# Changing an antibody's interface with a TIGR00725 family protein

The starting design was an antibody Fv directed at a TIGR00725 family protein. All structures were generated by a model, and all effects on binding were predicted from them rather than measured.

Target: MQVGVIGSGSCYDDVCEFAFRLGQLLAERGCVVINGGLGGVMEAVSRGVSSRGGVAIGIVPGKDRRDANPYCKYVIATNMGHARNMIIVHSSDVLVAVGGGYGTVSEMAIALKEGKRVVAYKPAVKLEGLIVVKTPEEAVSKALEGLE

Starting design: VH: QVQLQQSDAELVKPGASVKISCKASGYTSTNYILHWVKQKPEQGLEWIGYIVQSHDRLKYNEKFKGKATLTADKSSSTAYMQLNSLTSEDSAVYFCKMEPLQYWGQGTTLTVSS VL: DIVMTQSQKFMSTSLGNRVSVTCKASQNVFDALAWFQQKPGQSPKTLIYSATTRQSGVPDRFTGSGSGTDFTLTINNVQSEDLAEYFCQQYFSIRLTFGGGTKLEIK

Here is the predicted structure of the unmutated complex.
Amino acid sequence: MQVGVIGSGSCYDDVCEFAFRLGQLLAERGCVVINGGLGGVMEAVSRGVSSRGGVAIGIVPGKDRRDANPYCKYVIATNMGHARNMIIVHSSDVLVAVGGGYGTVSEMAIALKEGKRVVAYKPAVKLEGLIVVKTPEEAVSKALEGLE
Amino acid sequence: QVQLQQSDAELVKPGASVKISCKASGYTSTNYILHWVKQKPEQGLEWIGYIVQSHDRLKYNEKFKGKATLTADKSSSTAYMQLNSLTSEDSAVYFCKMEPLQYWGQGTTLTVSS
Amino acid sequence: DIVMTQSQKFMSTSLGNRVSVTCKASQNVFDALAWFQQKPGQSPKTLIYSATTRQSGVPDRFTGSGSGTDFTLTINNVQSEDLAEYFCQQYFSIRLTFGGGTKLEIK
């Protein structure tokens, strides 16, 4: 089960805490976490995954794997800039959006257009089809419902 | 058995440089974080920085920028820390420490004395 | 920086007793907390990670508890070889920070 986690390259307080706990729970369920490999939500979720011995894959927008946060077990350098977001969406069975701005909204919209389940915590905009949640436990439950 | 073997104790003069090694053995994964930590007598432990062995991502504690330089040799599973422009304040025991496994090196004692 | 505080610098006990070493974090570190032992002149040895999980080879008389900001290392049935200094360490942040240590003495 490959779960895409999308969110901003910076995070604060509850958004960071949500991402970290989400990573722990996904790893405990044996999920592989796909993310953008950089800071903020991407780093927080990767740290949560790593703390439980799980697998986080970082798909970085630049050409240098050293751009990835230290918690990604595997790193894919794409040199695709924003286009790398499509790789995250297509590589995920389901997505969990954690806060975020325009980049996260675009990833959510692409995923919904592709007919994928999108779970969201504090989404910047409401898109039809989002499953909005309040806790990381609810996020994992909704993300994996019927897919395990 | 995972082991982190550090280079021998060093006695050096002020102004010199030293390069401390940390060789990992008994660990089959090449993807680990290696931390360096300073411990002075009667004082606590101080984080110097890390290097990710597989792809050389590194970061320093700002206090040690310019003092410490971290490198890794993937072919020999050996990491290095170079300490420059040594003063008596650099006299300490220096440890390497592995993640995700929580193993410590045996330590390398550095004494800076005129 | 995340400040790790061990309020007791020294503790004294007798063989066979139970002793508890406490550690407080200045912010939520969840369960990203390790305990390690350091004997005089020796390297650190990790006892507990993830707040409650014993490292391989560590006797079951060592137990960790707590989460968030308050953590405890408990040593049951204290043995003579437990004479050491005990440290907590957070790894929630990649910038590792350490407690000041608690020296355990056996009278």

Residues are numbered sequentially along each chain, not by an antibody scheme.

The heavy chain sat on a target loop. Heavy I33, Y50 and V52 surrounded target P70, while heavy R57 and N31 hydrogen-bonded to the backbone of target A68 and K73, respectively. Light I94 reached the same loop, and light F30, D31 and F92 faced a helical surface bearing target E17, F20, Q24, R47 and R52. The starting design served as the first lead.

## Heavy Y50A

Heavy Y50, in CDR-H2, rested against target P70. With Y50A, the predicted association seemed to deteriorate sharply, and the lead stayed. The mutant could not be placed reliably on the target. Aromatic rings pair well with proline, and alanine probably left that surface unsupported.

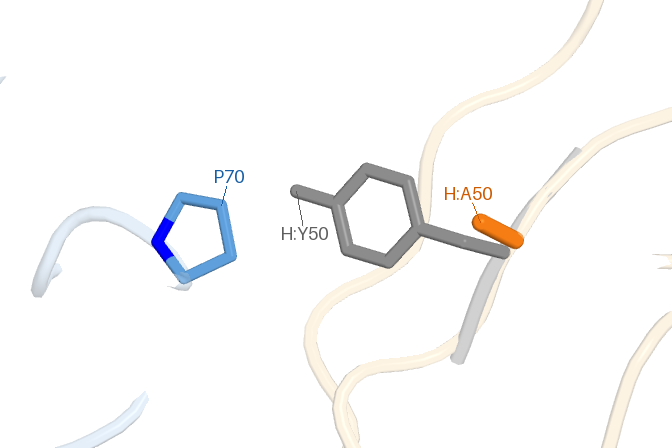
Heavy Y50A overlaid on the earlier design's pose, with the old side chain gray, the new one orange and target P70 blue. These views use one predicted model apiece and draw its polar contacts as dashes; the discussion ignores those that don't recur across predictions.

## Light F92Y

Light F92, in CDR-L3, lay against target F20 and R47, its backbone hydrogen-bonded to R47. The F92Y mutant greatly improved predicted binding and became the current lead. Tyrosine kept those contacts and added a side-chain hydrogen bond to R47. Its hydroxyl likely suited a spot where a hydrophobic surface met a charged one.

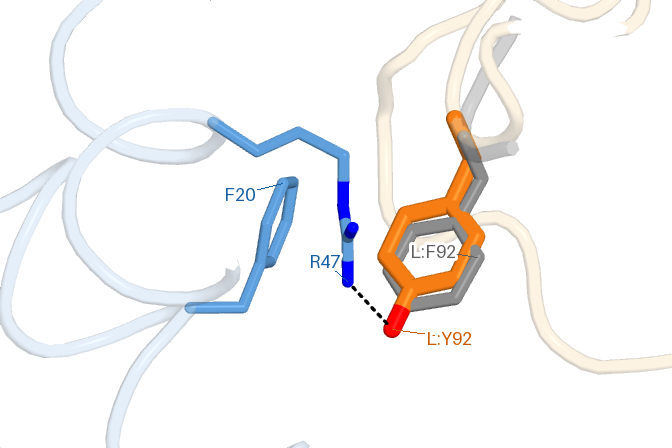
Light F92Y beside target F20 and R47.

## Light F30I

Light F30, in CDR-L1, touched target E17 and F20. When F30I was applied, binding was expected to persist about unchanged, and the change was left out. Isoleucine covered the same residues, while light N28 gained packing and a hydrogen bond with target E17. An aromatic ring was apparently optional here.

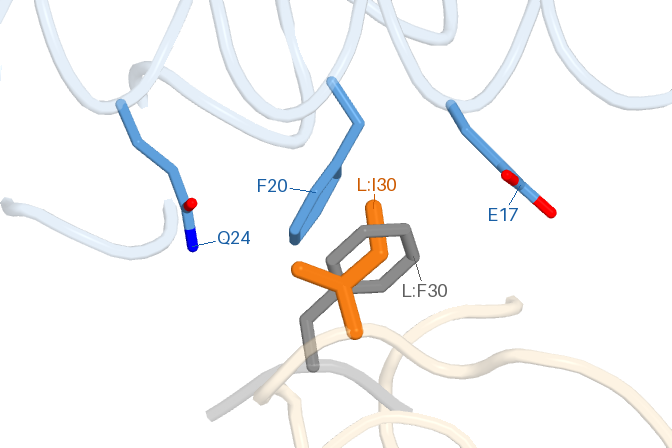
Light F30I with target E17, F20 and Q24.

## Heavy Y50W

This change put tryptophan in place of the tyrosine against target P70. On the prediction, Y50W made binding far weaker, so tyrosine remained. No dependable pose emerged. Aromatic character alone seemed insufficient, perhaps because the larger ring did not fit among its neighbors.

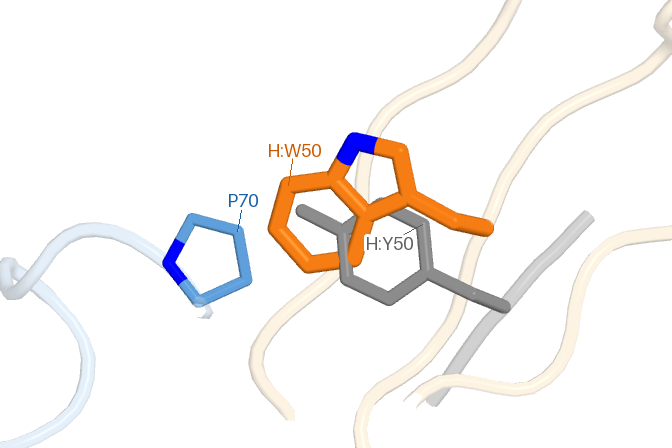
Heavy Y50W near target P70.

## Heavy N31D

Heavy N31, in CDR-H1, leaned on target K73 and hydrogen-bonded to its backbone. The N31D mutant was predicted to bind more loosely and was dropped. Aspartate formed a salt bridge with K73 but lost the backbone bond. The ion pair may not have repaid the cost of pulling a charged group out of water.

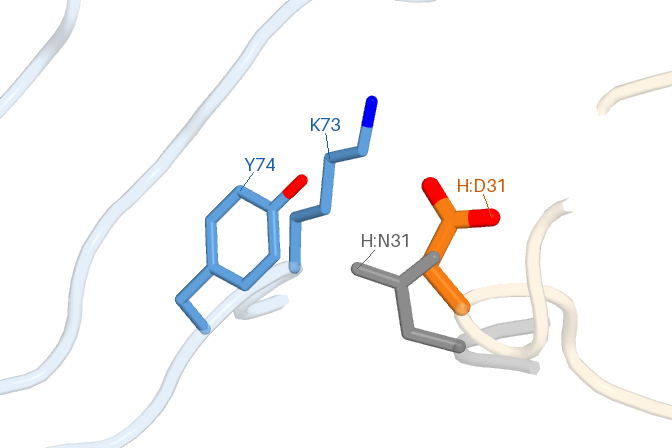
Heavy N31D with target K73 and Y74.

## Heavy S29T

Heavy S29, also in CDR-H1, only grazed target K73. With S29T, the modelled association seemed to hold, and the lead was unchanged. Threonine made no lasting target contact, suggesting that this position was too peripheral for an extra methyl group to matter.

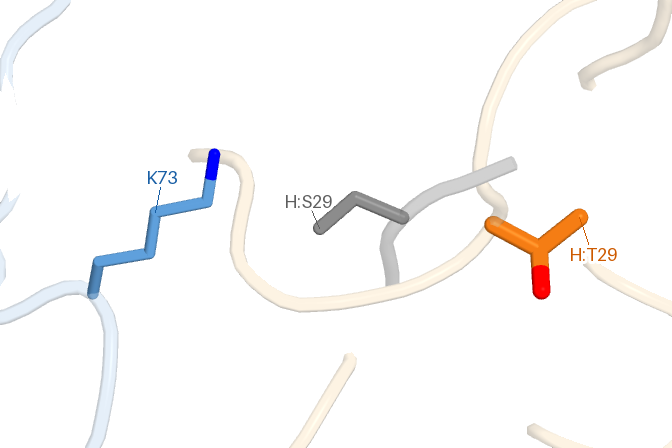
Heavy S29T and target K73.

## Heavy D56G

Heavy D56, in CDR-H2, lay against target R66. The D56G mutant improved computed binding and became the current lead. Glycine hardly reached R66, but heavy H55 now packed against it, while heavy N31 lost its bond to the target K73 backbone. Glycine's flexibility may have let the loop settle better, though the contacts alone did not explain the gain.

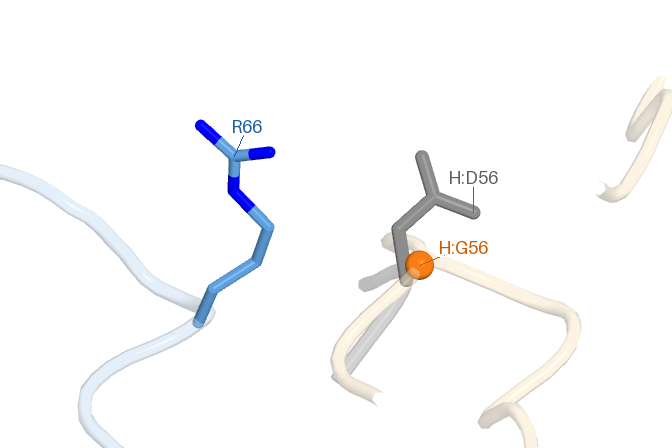
Heavy D56G next to target R66.

## Light D31W

Light D31, in CDR-L1, made a hydrogen bond to target Q24 and a salt bridge to target R52. When D31W was applied, binding was expected to weaken severely, so aspartate stayed. The model found no convincing placement. Tryptophan probably crowded this polar site while leaving R52 without its acidic partner.

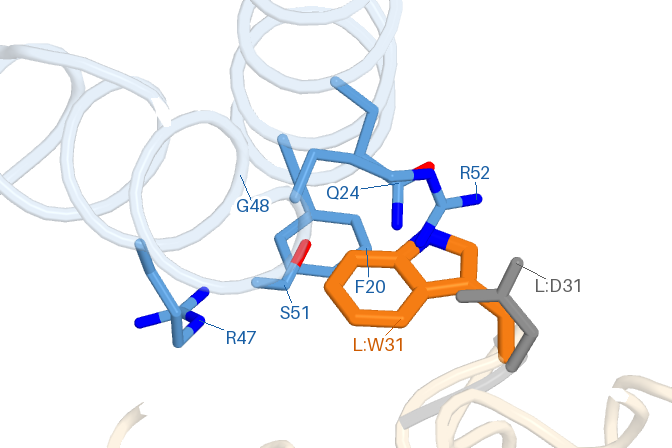
Light D31W overlaid on the earlier design's pose, among target F20, Q24, R47, G48, S51 and R52.

## Light S93W

Light S93, in CDR-L3, brushed target Y71. On the prediction, S93W made binding weaker, and it was discarded. Tryptophan only skimmed target R47 and Y71. Its bulk apparently found no surface to settle on and may have strained the loop.

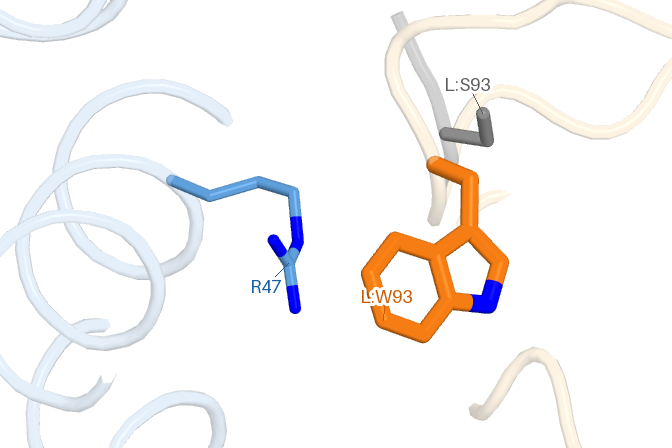
Light S93W near target R47.

## Heavy H55E

In the current lead, heavy H55 of CDR-H2 packed against target R65 and R66. The H55E mutant was predicted to bind less tightly and was not kept. Glutamate formed no salt bridge with either arginine, only a hydrogen bond from its backbone to R66. Heavy R57 also shifted its bonds from the backbone of target R66, D67 and A68 to that of N69 and C72. The ring's packing seemed more useful than an opposite charge.

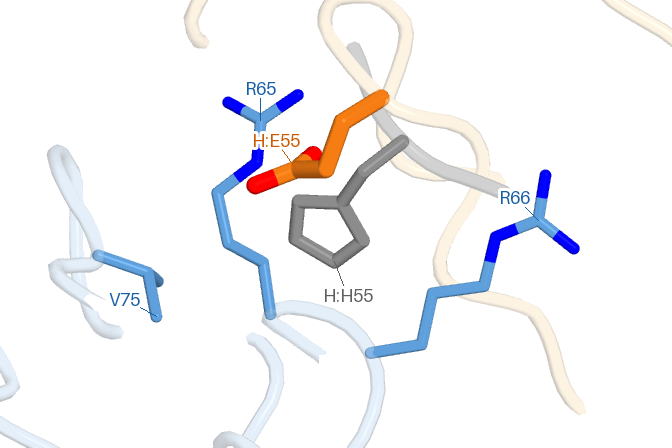
Heavy H55E with target R65, R66 and V75.

## Heavy H55Y

Here tyrosine replaced the same histidine beside target R65 and R66. With H55Y, the predicted association seemed to improve, making this mutant the current lead. Tyrosine packed against target R65 and V75 and hydrogen-bonded to the backbone of N69 and C72, although heavy R57 stopped packing on target A68 and N69. The longer side chain likely helped by keeping a ring while bringing a hydroxyl within reach of the loop.

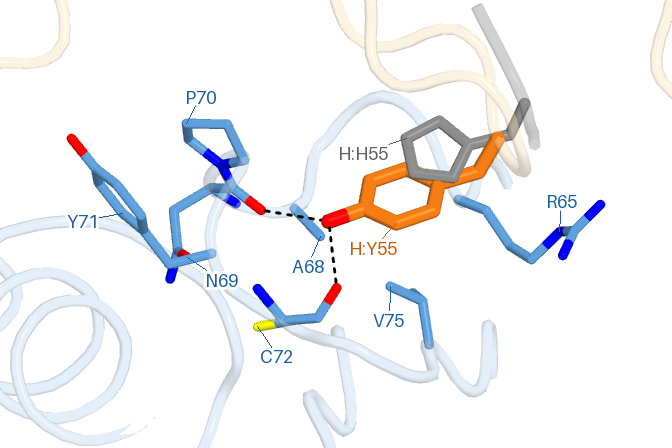
Heavy H55Y among target R65, A68, N69, P70, Y71, C72 and V75.

## Light I94S

Light I94, in CDR-L3, covered target P70 and Y71, with its backbone hydrogen-bonded to Y71. The I94S mutant reduced computed binding, and isoleucine was retained. The backbone bond survived but the packing vanished, and heavy R57 lost its packing with target R66. Serine was probably too small and polar to cover the two rings.

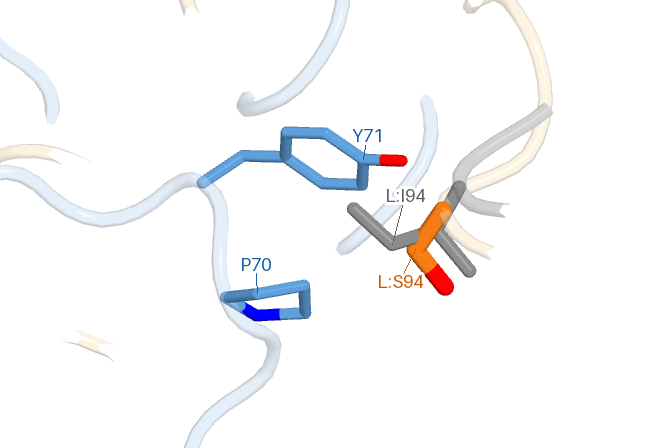
Light I94S beside target P70 and Y71.

## Heavy Y50R

This change offered target P70 an arginine in place of heavy Y50. When Y50R was applied, binding was expected to weaken drastically, and the lead stood. The pose was again uncertain. With smaller, larger and charged replacements all faring badly, the site appeared to depend on tyrosine's particular size and shape.

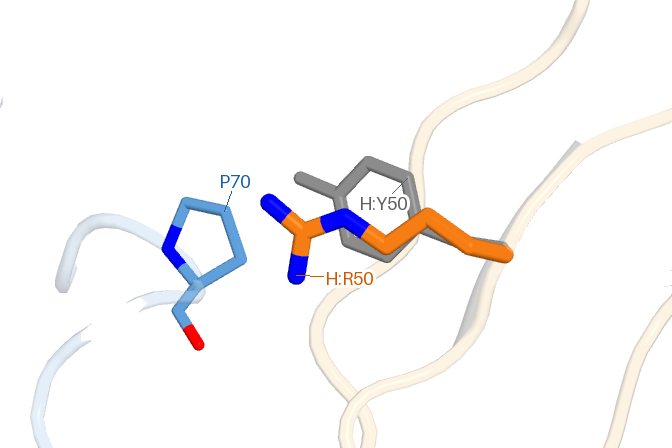
Heavy Y50R overlaid on the earlier design's pose, near target P70.

## Heavy N31W

In the current lead, heavy N31 simply rested on target K73. On the prediction, N31W made binding stronger, and the mutant took the lead. Tryptophan spread across target Y71, C72 and K73 and hydrogen-bonded to the backbone of P70 and C72. Unlike aspartate, it offered a broad neutral surface and a hydrogen-bond donor, which plausibly suited the loop's exposed carbonyls.

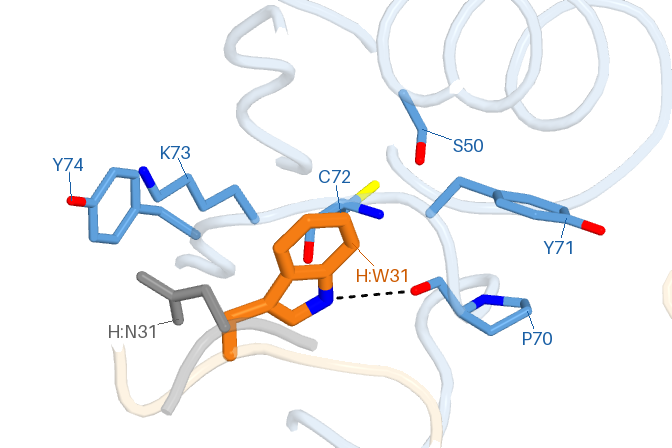
Heavy N31W with target S50, P70, Y71, C72, K73 and Y74.

## Light N28D

Light N28, in CDR-L1, had only marginal contact with target E17. The N28D mutant was predicted to bind about as well as the current lead and was not adopted. Aspartate put a negative charge close to that glutamate, but water at the interface's edge may have screened the repulsion.

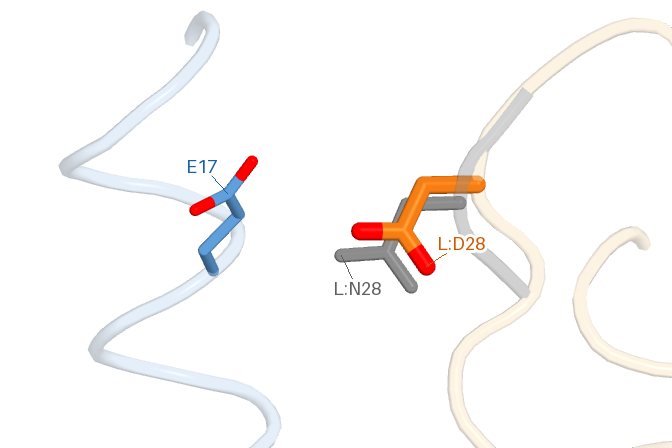
Light N28D near target E17.

## Heavy R57K

Heavy R57, in CDR-H2, lay along target R66 and hydrogen-bonded to the backbone of R66, D67 and A68. With R57K, the modelled association seemed to hold steady, and arginine stayed. Lysine lost the bond to D67 but kept the others and extended its packing to target A68, N69 and P70. Either long, positive donor seemed able to serve.

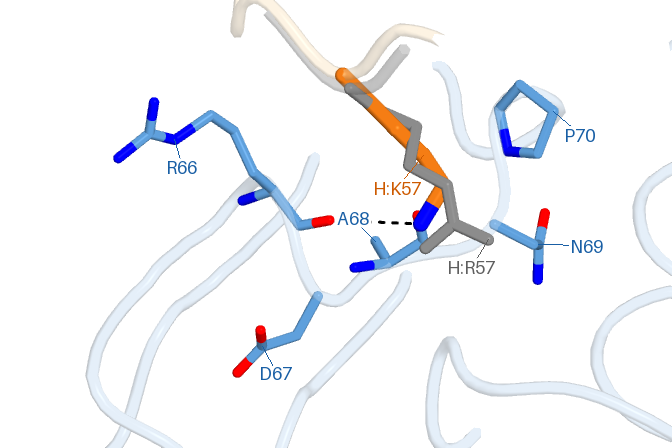
Heavy R57K along target R66, D67, A68, N69 and P70.

## The final design

The best design combined heavy N31W/H55Y/D56G with light F92Y. It had a confidently modelled interface and was predicted to bind far better than the start, with light F92Y giving the largest step.

Final design: VH: QVQLQQSDAELVKPGASVKISCKASGYTSTWYILHWVKQKPEQGLEWIGYIVQSYGRLKYNEKFKGKATLTADKSSSTAYMQLNSLTSEDSAVYFCKMEPLQYWGQGTTLTVSS VL: DIVMTQSQKFMSTSLGNRVSVTCKASQNVFDALAWFQQKPGQSPKTLIYSATTRQSGVPDRFTGSGSGTDFTLTINNVQSEDLAEYFCQQYYSIRLTFGGGTKLEIK

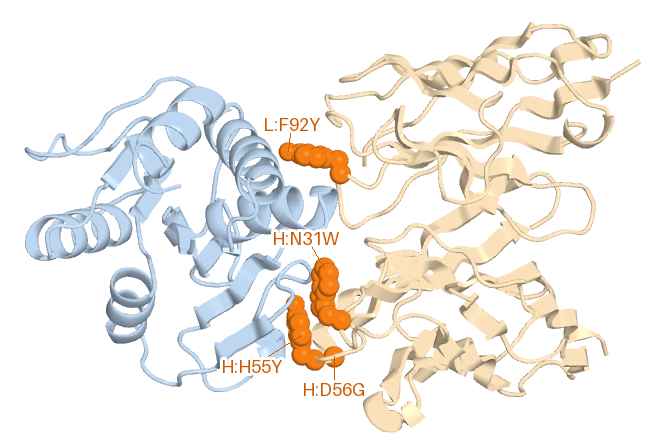
The final complex, with the target pale blue, the binder pale orange and the changed side chains as orange spheres.

## What this target wants from a binder

Around the target's P70 loop, the predictions favored tyrosine at heavy 50 and a hydrophobic side chain at light 94, with heavy I33 and V52, both untested, completing the packing. They also favored neutral aromatics able to hydrogen-bond to the target backbone: tryptophan at heavy 31 and tyrosine at heavy 55. Glycine was preferred to aspartate at heavy 56, and arginine or lysine suited heavy 57.

On the helical surface, they favored tyrosine at light 92 against target F20 and R47, aspartate at light 31 facing Q24 and R52, and phenylalanine or isoleucine at light 30. Conservative changes at heavy 29 and light 28 mattered little.

The predictions argued against replacing heavy Y50, shrinking light I94 to serine, or putting tryptophan at light 31 or 93. They also disfavored acids at heavy 31 and 55, where ring packing appeared to count for more than matching the target's nearby positive charges.